# Minibinder design against a MobA-like NTP transferase domain-containing protein

The target is a MobA-like NTP transferase domain-containing protein from an unclassified Methylophilus.

Target sequence: MVGILLAAGFSRRFGEHDKLLHKLNNGLTVAEASAQALLQALPHSVAVVREENLALQSMLAALGYHVAPSKHQNAEMADNLKLGILSADSKFTQASGFVIALADMPFIQPHTITKIANLLATAAIVQPVFNGKAGHPVGFSPRFKNELLAIQGDQGAREILRAHQNEIVLLACDDEGILRDIDTLADLPGQA

Starting binder sequence: SKNMLAKAYQPIYKNRLKNLEEEPDINQVEAMAIYKSNRLIEVLGSPAAKKLIPIYKKLMKIFKKAAEKDPRLQKTLDKQTKKLKKEAKKVQ

Modelled complex:
């Protein structure tokens, strides 16, 4: 099972460069918290990071990620996901599946990710649900590798979810963090 | 607070130790050592940091063993240990 952390995006509402380095109430950065949660559940993980973001690359490598630098500028979500899948396939042969996570979701609990990974032993696609709303991360069995490599545009894996709705196993969980991304300063707990 | 941050680092340090005992990645040893040393320095003196010290010591033993035939990396690891000892004396 391989984790894929997508950390190459920009936030339009945060300014271009500091969202993932912003500190939470406990002193961890947004990126540290998101990255640690995935890695704690899945020790074999790849992180896709903009090639110019050397600080984030160094931090993720230090946590234990295999870092895949993304060429910046016009890279879309699909380009970054493709790089993540290719890097995972190169580094970790015969992966038993892929868990795709976002670096701006610092409140997801590691045990939710572990449950997603365990269900992928028998499920085609696993998506967590809190209060009737589906969230992140999403798990894919290895048979979706070529379909994941073929997606285009800025929707990420959402096209695959739409096409395969009857194959999605929904994991009911008590983890509201699966719905909580950081897009603006208002999304941060205890901001002043 | 330093104590809240030290508590947040505890699972990060424990997880790294767990994974390294299986198969350390020599190409990451320098980054891991610098990161763990700097994070421990940030929280020295807090009560929760006391739990990080034995984990850090175990990590550094693993890193030094992995780097035993690499003099450049050995110097980096020694520098990190000396830096931590110097900062710990300031808190004591």
């Amino acid at each position: 099972m391989v984790g894929i952390l997508l950390a190459a995006g920009f936030s339009r509402r945060f300014g271009e460069h500091d969202k993932l380095l912003h500190k939470l109430n406990n002193g961890l950065t947004v990126a540290e918290a998101s990255a640690q949660a995935l890695l704690q559940a899945l020790p074999h993980s790849v992180a896709v990071v903009r090639e110019e973001n050397l600080a984030l690359q160094s931090m993720l490598a230090a946590l234990g990620y295999h870092v895949a630098p993304s060429k910046h500028q016009n890279a879309e979500m699909a380009d970054n996901l493709k790089l993540g899948i290719l890097s995972a396939d190169s580094k970790f042969t015969q992966a038993s599946g892929f868990v795709i996570a976002l670096a701006d979701m610092p409140f997801i609990q590691p045990h939710t990710i572990t449950k997603i990974a365990n269900l992928l032993a028998t499920a085609a696609i696993v998506q967590p649900v809190f209060n009737g709303k589906a969230g992140h991360p999403v798990g894919f069995s290895p048979r979706f590798k070529n379909e994941l490599l073929a997606i285009q545009g800025d929707q990420g894996a959402r096209e695959i979810l739409r096409a395969h709705q009857n194959e999605i196993v929904l994991l009911a969980c008590d983890d509201e963090g699966i719905l909580r991304d950081i897009d603006t300063l208002a999304d941060l707990p205890g901001q002043a | 607070s330093k104590n809240m941050l030290a508590k947040a680092y505890q699972p990060i340090y424990k997880n790294r130790l767990k994974n390294l005992e299986e198969e350390p990645d020599i190409n990451q040893v320098e980054a891991m050592a610098i990161y763990k040393s700097n994070r421990l320095i940030e929280v020295l003196g807090s009560p929760a940091a006391k739990k990080l010290i034995p984990i850090y010591k175990k990590l550094m033993k693993i890193f030094k063993k992995a780097a035993e035939k690499d003099p450049r990396l050995q110097k980096t690891l020694d520098k990190q240990t000396k830096k931590l000892k110097k900062e710990a004396k300031k808190v004591q």

All structures and binding effects described here are computed, and none has been tested by experiment.

1. Changing A to L at position 8 and Q to L at position 28 is predicted to impair binding severely. In the parent, A8 in the binder's first helix rests against target N26 and L28, and Q28 in the second helix hydrogen bonds to the backbone of target Y65. The mutant has no reliable modeled placement. Leucine may be too bulky at position 8, and it cannot make a side-chain hydrogen bond at position 28, but either edit could be responsible. The starting design remains the parent.

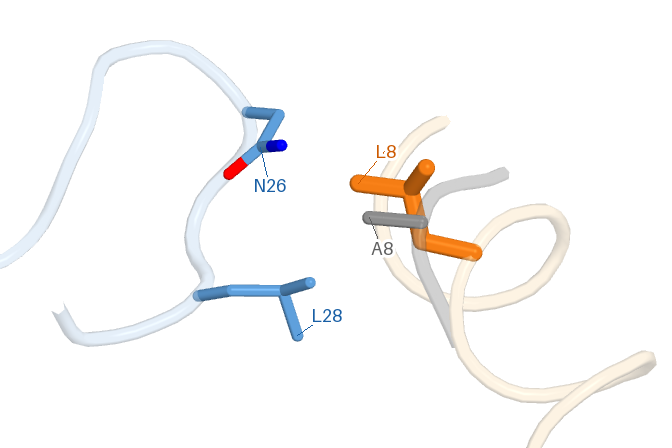
The A to L edit at position 8 beside target N26 and L28, with the old side chain in gray, the new one in orange and target residues in blue. The close-ups each come from a single predicted structure, whose polar contacts are dashed; the discussion ignores those that don't recur across predictions.

2. Changing M to P at position 32 and Y to L at position 35 leaves predicted binding about the same. Both second-helix residues originally touch target A62, and Y35 also meets target L63 and hydrogen bonds to target E32. Neither replacement keeps a steady contact, and the binder shifts. Its Q28 loses the bond to target Y65, while its L5, Y9 and E23 gain hydrogen bonds to target N26, E32 and H44, respectively. The new arrangement may offset the losses, but the edits are not kept.

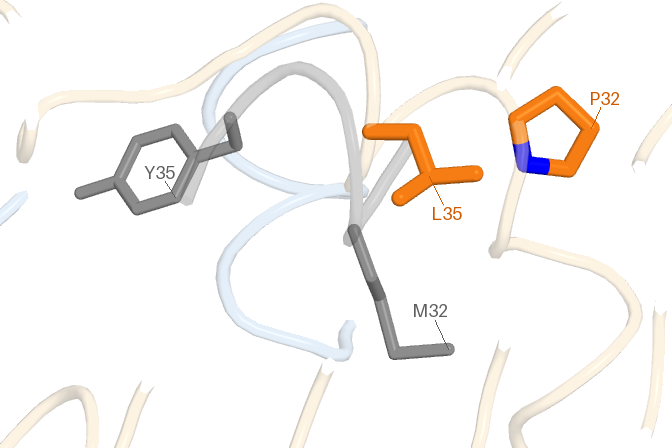
The edits Y to L at position 35 and M to P at position 32, with the old binder laid onto the new pose and no target residue near enough to draw.

3. The calculation strongly disfavors N to S at position 15 together with Y to V at position 35. In the parent, binder N15 lies against target Q40, and Y35 spans target E32, A62 and L63. The mutant's position on the target is uncertain. Both replacements are shorter, and valine lacks the hydroxyl and suits a helix poorly. Since mutant 2 tolerates losing the tyrosine in a shifted pose, that loss alone is an incomplete explanation. Both edits are dropped.

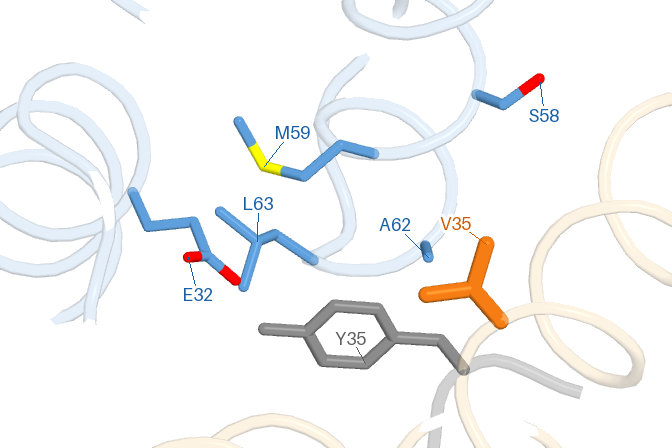
The Y to V edit at position 35, with target E32, S58, M59, A62 and L63.

4. Replacing L with Q at position 5 and M with V at position 32 is computed to be unfavorable. The new residues keep their predecessors' partners, target G27 for position 5 and target A62 for position 32. Elsewhere, binder R16 gains a hydrogen bond to the backbone of target A62, and binder N15 leaves target Q40. A more polar residue at 5 or a branched one in the second helix may fit less well, though the contacts do not settle the cause. The parent is unchanged.

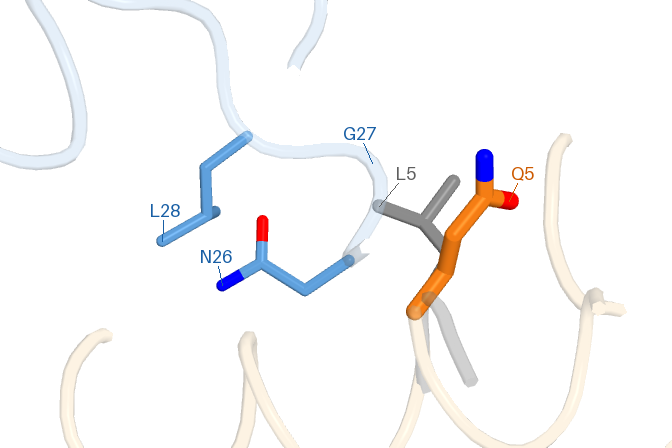
The L to Q edit at position 5, with target N26, G27 and L28.

5. Changing Y to L at position 9 is predicted to stabilize the complex. The tyrosine, in the first helix, packs against target L28, whereas the leucine only grazes it. Binder L5 gains a backbone-to-backbone hydrogen bond with target N26, and binder R16 bonds to the backbone of target L63, although binder R39 now lies near the like-charged target K23. The smaller side chain may let the helix seat better, which would make the benefit indirect. This mutant becomes the parent.

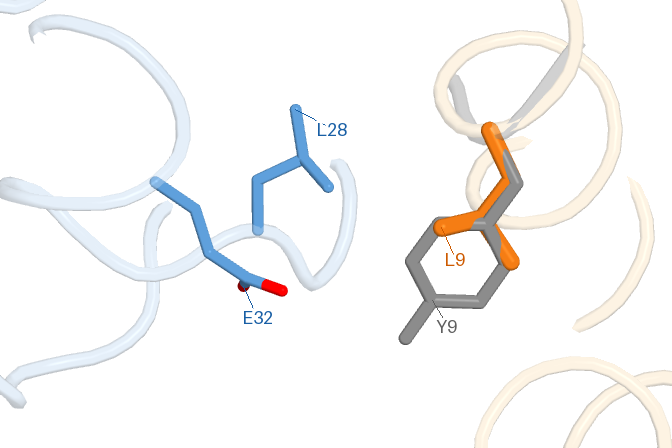
The Y to L edit at position 9, with target L28 and E32.

6. The pairing of A to S at position 8 with R to P at position 39 is computed to be highly unfavorable. Binder A8 packs against target N26 and L28, while R39 forms a salt bridge with target E32 and a hydrogen bond to the backbone of target G27. No dependable binding mode emerges for the mutant. Proline can make neither of the arginine's interactions and may distort the second helix, and serine puts a polar group beside a leucine. Their effects cannot be separated, and neither is kept.

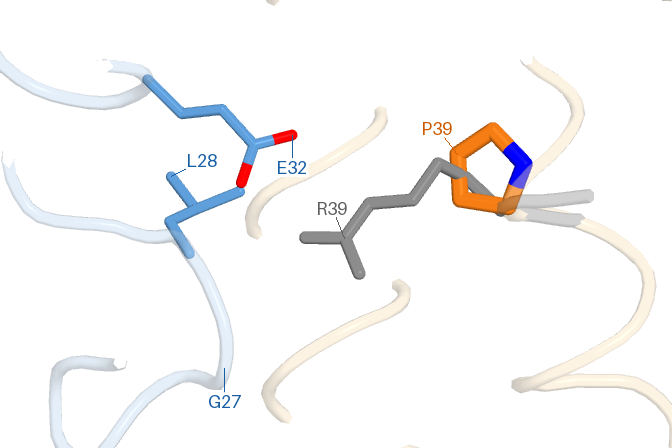
The R to P edit at position 39, with the mutant laid onto the parent's pose near target G27, L28 and E32.

7. Changing I to P at position 12 is predicted to destabilize the complex greatly. The isoleucine packs against target L28 and Q36 from within the first helix, and with proline the binder no longer finds a well-defined site. Proline offers less nonpolar reach and lacks the backbone NH that a helix needs, so it probably harms both the contact and the helix supporting it. The parent keeps I12.

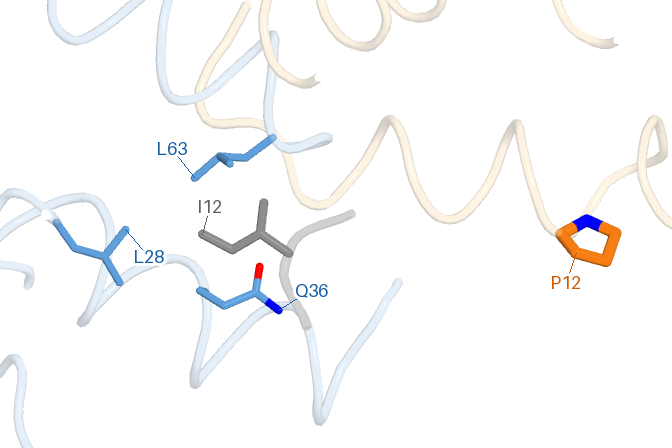
The I to P edit at position 12, with the mutant laid onto the parent's pose near target L28, Q36 and L63.

8. The edits I to V at position 12 and A to I at position 31 are strongly disfavored by the calculation. Valine still touches target Q36 but no longer reaches target L28. In the second helix, I31 keeps the alanine's contact with target A62 and adds target S58, while binder R16 loses its bond to target L63. The shorter residue may leave a gap, or the larger one may hold the binder away from the surface. Neither edit is carried forward.

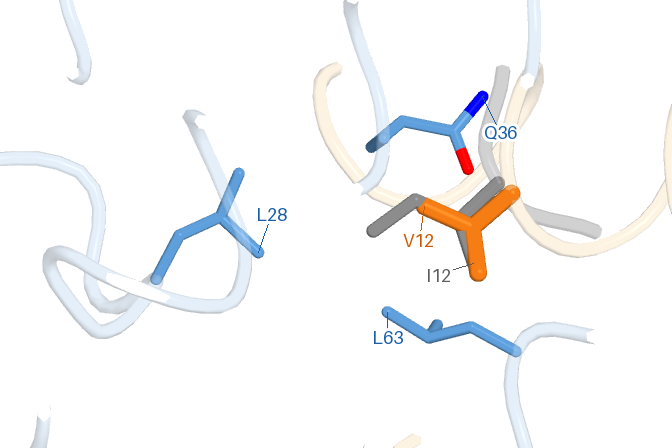
The I to V edit at position 12, with target L28, Q36 and L63.

9. Changing Y to F at position 35 and R to H at position 39 is predicted to impair binding by a wide margin. Phenylalanine retains the packing against target M59, A62 and L63 but cannot hydrogen bond to target E32. Histidine only brushes that glutamate, losing the salt bridge and the bond to target G27, and binder P11 loses its backbone hydrogen bond to target Q36. New contacts from binder Q28 to target A61 and binder E42 to target K23 do not make up the difference. The likely problem is that both edits take polar partners away from target E32. The parent stands.

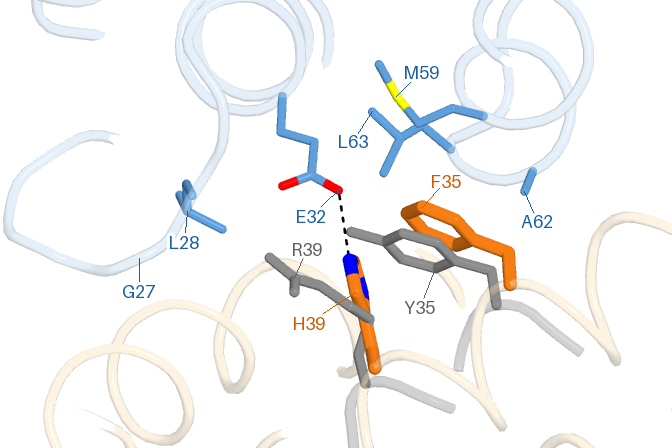
The edits Y to F at position 35 and R to H at position 39, with target G27, L28, E32, M59, A62 and L63.

10. With I to L at position 12 and K to R at position 36, computed binding hardly changes. Leucine preserves the packing against target L28 and Q36 and also reaches target L63. Binder K36 only skims target A62, and arginine is similarly peripheral, brushing A62 and L63. Binder R16 loses its bond to target L63. Position 12 appears to accept another aliphatic residue of the same size, but without a gain the edits are not adopted.

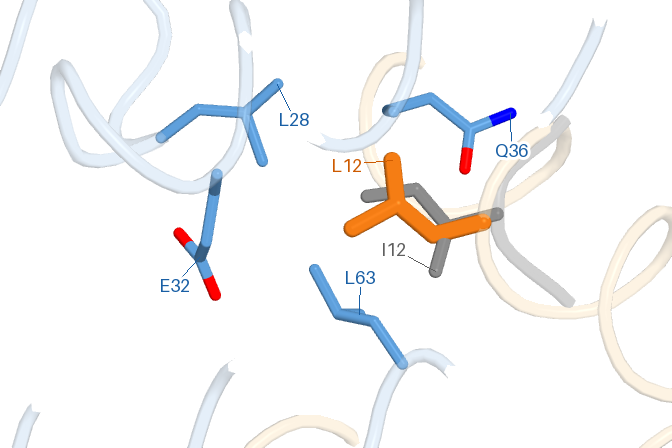
The I to L edit at position 12, with target L28, E32, Q36 and L63.

11. Changing Q to K at position 28 is computed to be roughly neutral. Glutamine hydrogen bonds to the backbone of target Y65, whereas lysine bonds to the backbone of neighboring G64 and packs against it. Binder R16 picks up target P43 but loses its bond to target L63, and binder N15 leaves target Q40. Either long hydrogen-bond donor seems able to serve this target loop. The parent keeps its glutamine.

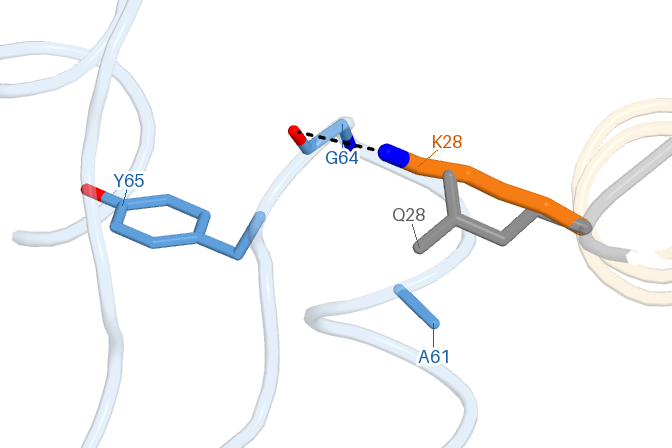
The Q to K edit at position 28, with target A61, G64 and Y65.

12. The calculation favors Q to V at position 10 combined with M to Y at position 60. These positions, in the first and third helices, have no steady contact with the target before or after the change. Binder R16 moves its hydrogen bond from the backbone of target L63 to that of A62 and packs against target G64. An effect on the binder's own shape is possible, but the contacts do not explain the gain or assign it to either edit. Both enter the new parent.

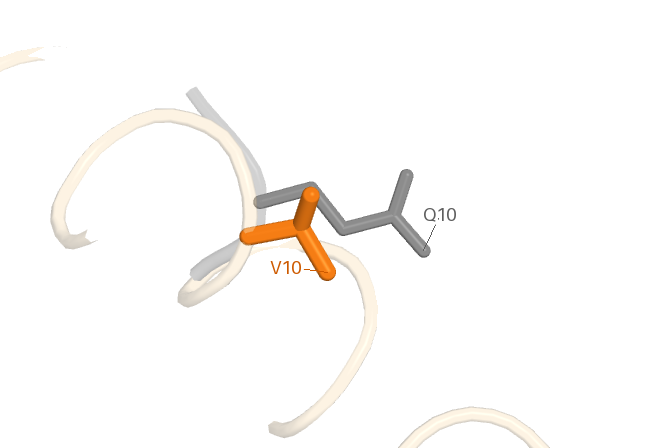
The Q to V edit at position 10, with no target residue near enough to draw.

13. Changing Q to K at position 28 and K to I at position 85 is predicted to destabilize the complex. In this parent, binder Q28 hydrogen bonds to the backbone of target G64 and Y65 and packs against G64. Lysine keeps only the bond to Y65, and binder R16 loses its bond to target A62. Position 85, in the fourth helix, stays clear of the target with either residue. The lost bonds may matter, as may the removal of a charge from the binder. Neither edit is retained.

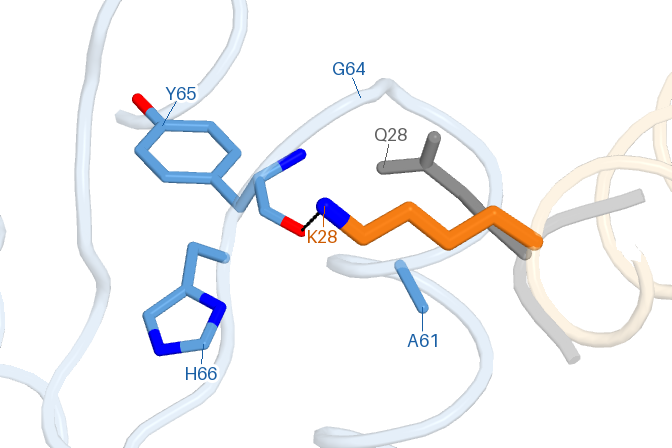
The Q to K edit at position 28, with target A61, G64, Y65 and H66.

14. Changing M to A at position 32 makes little difference to predicted binding. Methionine packs against target A62, which alanine scarcely reaches. Binder R16 gains a hydrogen bond to the backbone of target A61 and packs against A62, perhaps compensating. A large side chain thus seems dispensable here, although the parent keeps M32.

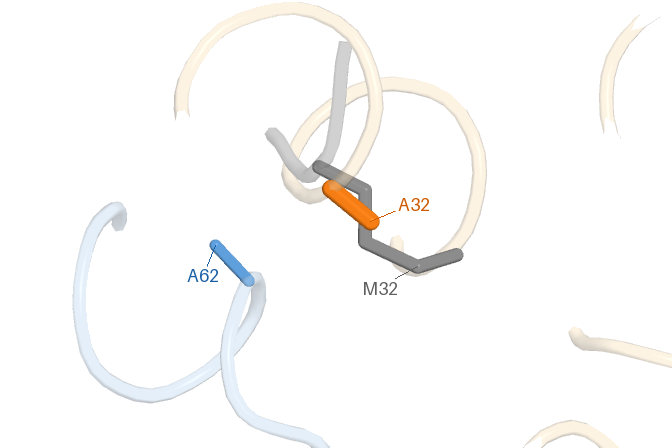
The M to A edit at position 32, with target A62.

15. Changing Q to K at position 28 and K to S at position 36 is predicted to improve binding. K28 gives up the glutamine's contacts with target G64, keeps the backbone bond to target Y65 and packs against target A61. Serine loses the old lysine's slight contact with target A62, and binder R16 gains a bond to the backbone of target L63. The same edit at 28 is neutral in mutant 11 and part of a loss in mutant 13, so its value seems to depend on context, and the serine is never tested alone. Both edits are carried forward.

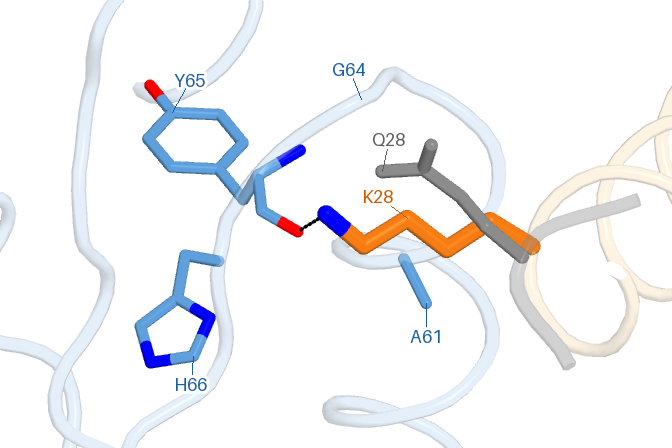
The Q to K edit at position 28, with target A61, G64, Y65 and H66.

16. Replacing I with Y at position 12 and N with V at position 15 is computed to be very unfavorable. In the parent, these first-helix residues pack against target L28 and Q36 and against target Q40, respectively. The mutant cannot be placed with confidence. Tyrosine may overfill a site that accepts isoleucine or leucine, and valine may suit the polar Q40 poorly, but the pair does not show which matters more. Both edits are discarded.

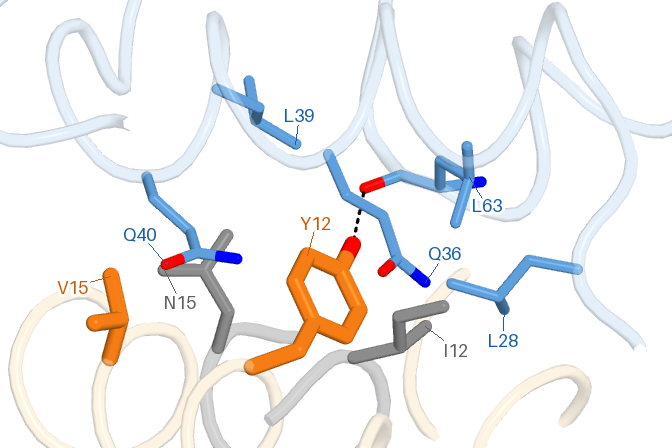
The edits I to Y at position 12 and N to V at position 15, with target L28, Q36, L39, Q40 and L63.

The best design is mutant 15, which has a confidently modeled interface and is predicted to bind far better than the start. It carries Y to L at position 9, Q to V at position 10, Q to K at position 28, K to S at position 36 and M to Y at position 60.

Final binder sequence: SKNMLAKALVPIYKNRLKNLEEEPDINKVEAMAIYSSNRLIEVLGSPAAKKLIPIYKKLYKIFKKAAEKDPRLQKTLDKQTKKLKKEAKKVQ

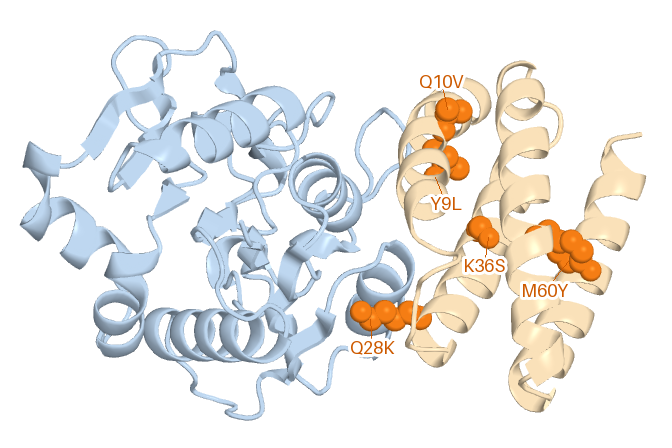
The final complex, with the target in pale blue, the binder in pale orange and side chains that differ from the start as orange spheres.

The predictions favor a binder that meets this target with two helices. Along the first, binder M4, L5 and A8 cover the target loop from N26 to L28, with leucine preferred over tyrosine at position 9. Position 12 suits isoleucine or leucine against target L28 and Q36. Binder N15 meets target Q40, and R16 supplies a long donor for the target backbone around A62 and L63.

Along the second helix, the modeled interface favors a long donor, glutamine or lysine, at position 28 for the backbone near target Y65, while position 32 tolerates alanine. Binder Y35 and R39 give target E32 a hydroxyl and a positive charge, and the tyrosine ring covers target M59, A62 and L63. The calculations argue against proline at 12 and against weakening both partners of target E32 together. On the less certain evidence of paired edits, they also favor keeping alanine at 8 and 31, asparagine at 15 and arginine at 39, and avoiding smaller or aromatic residues at 12.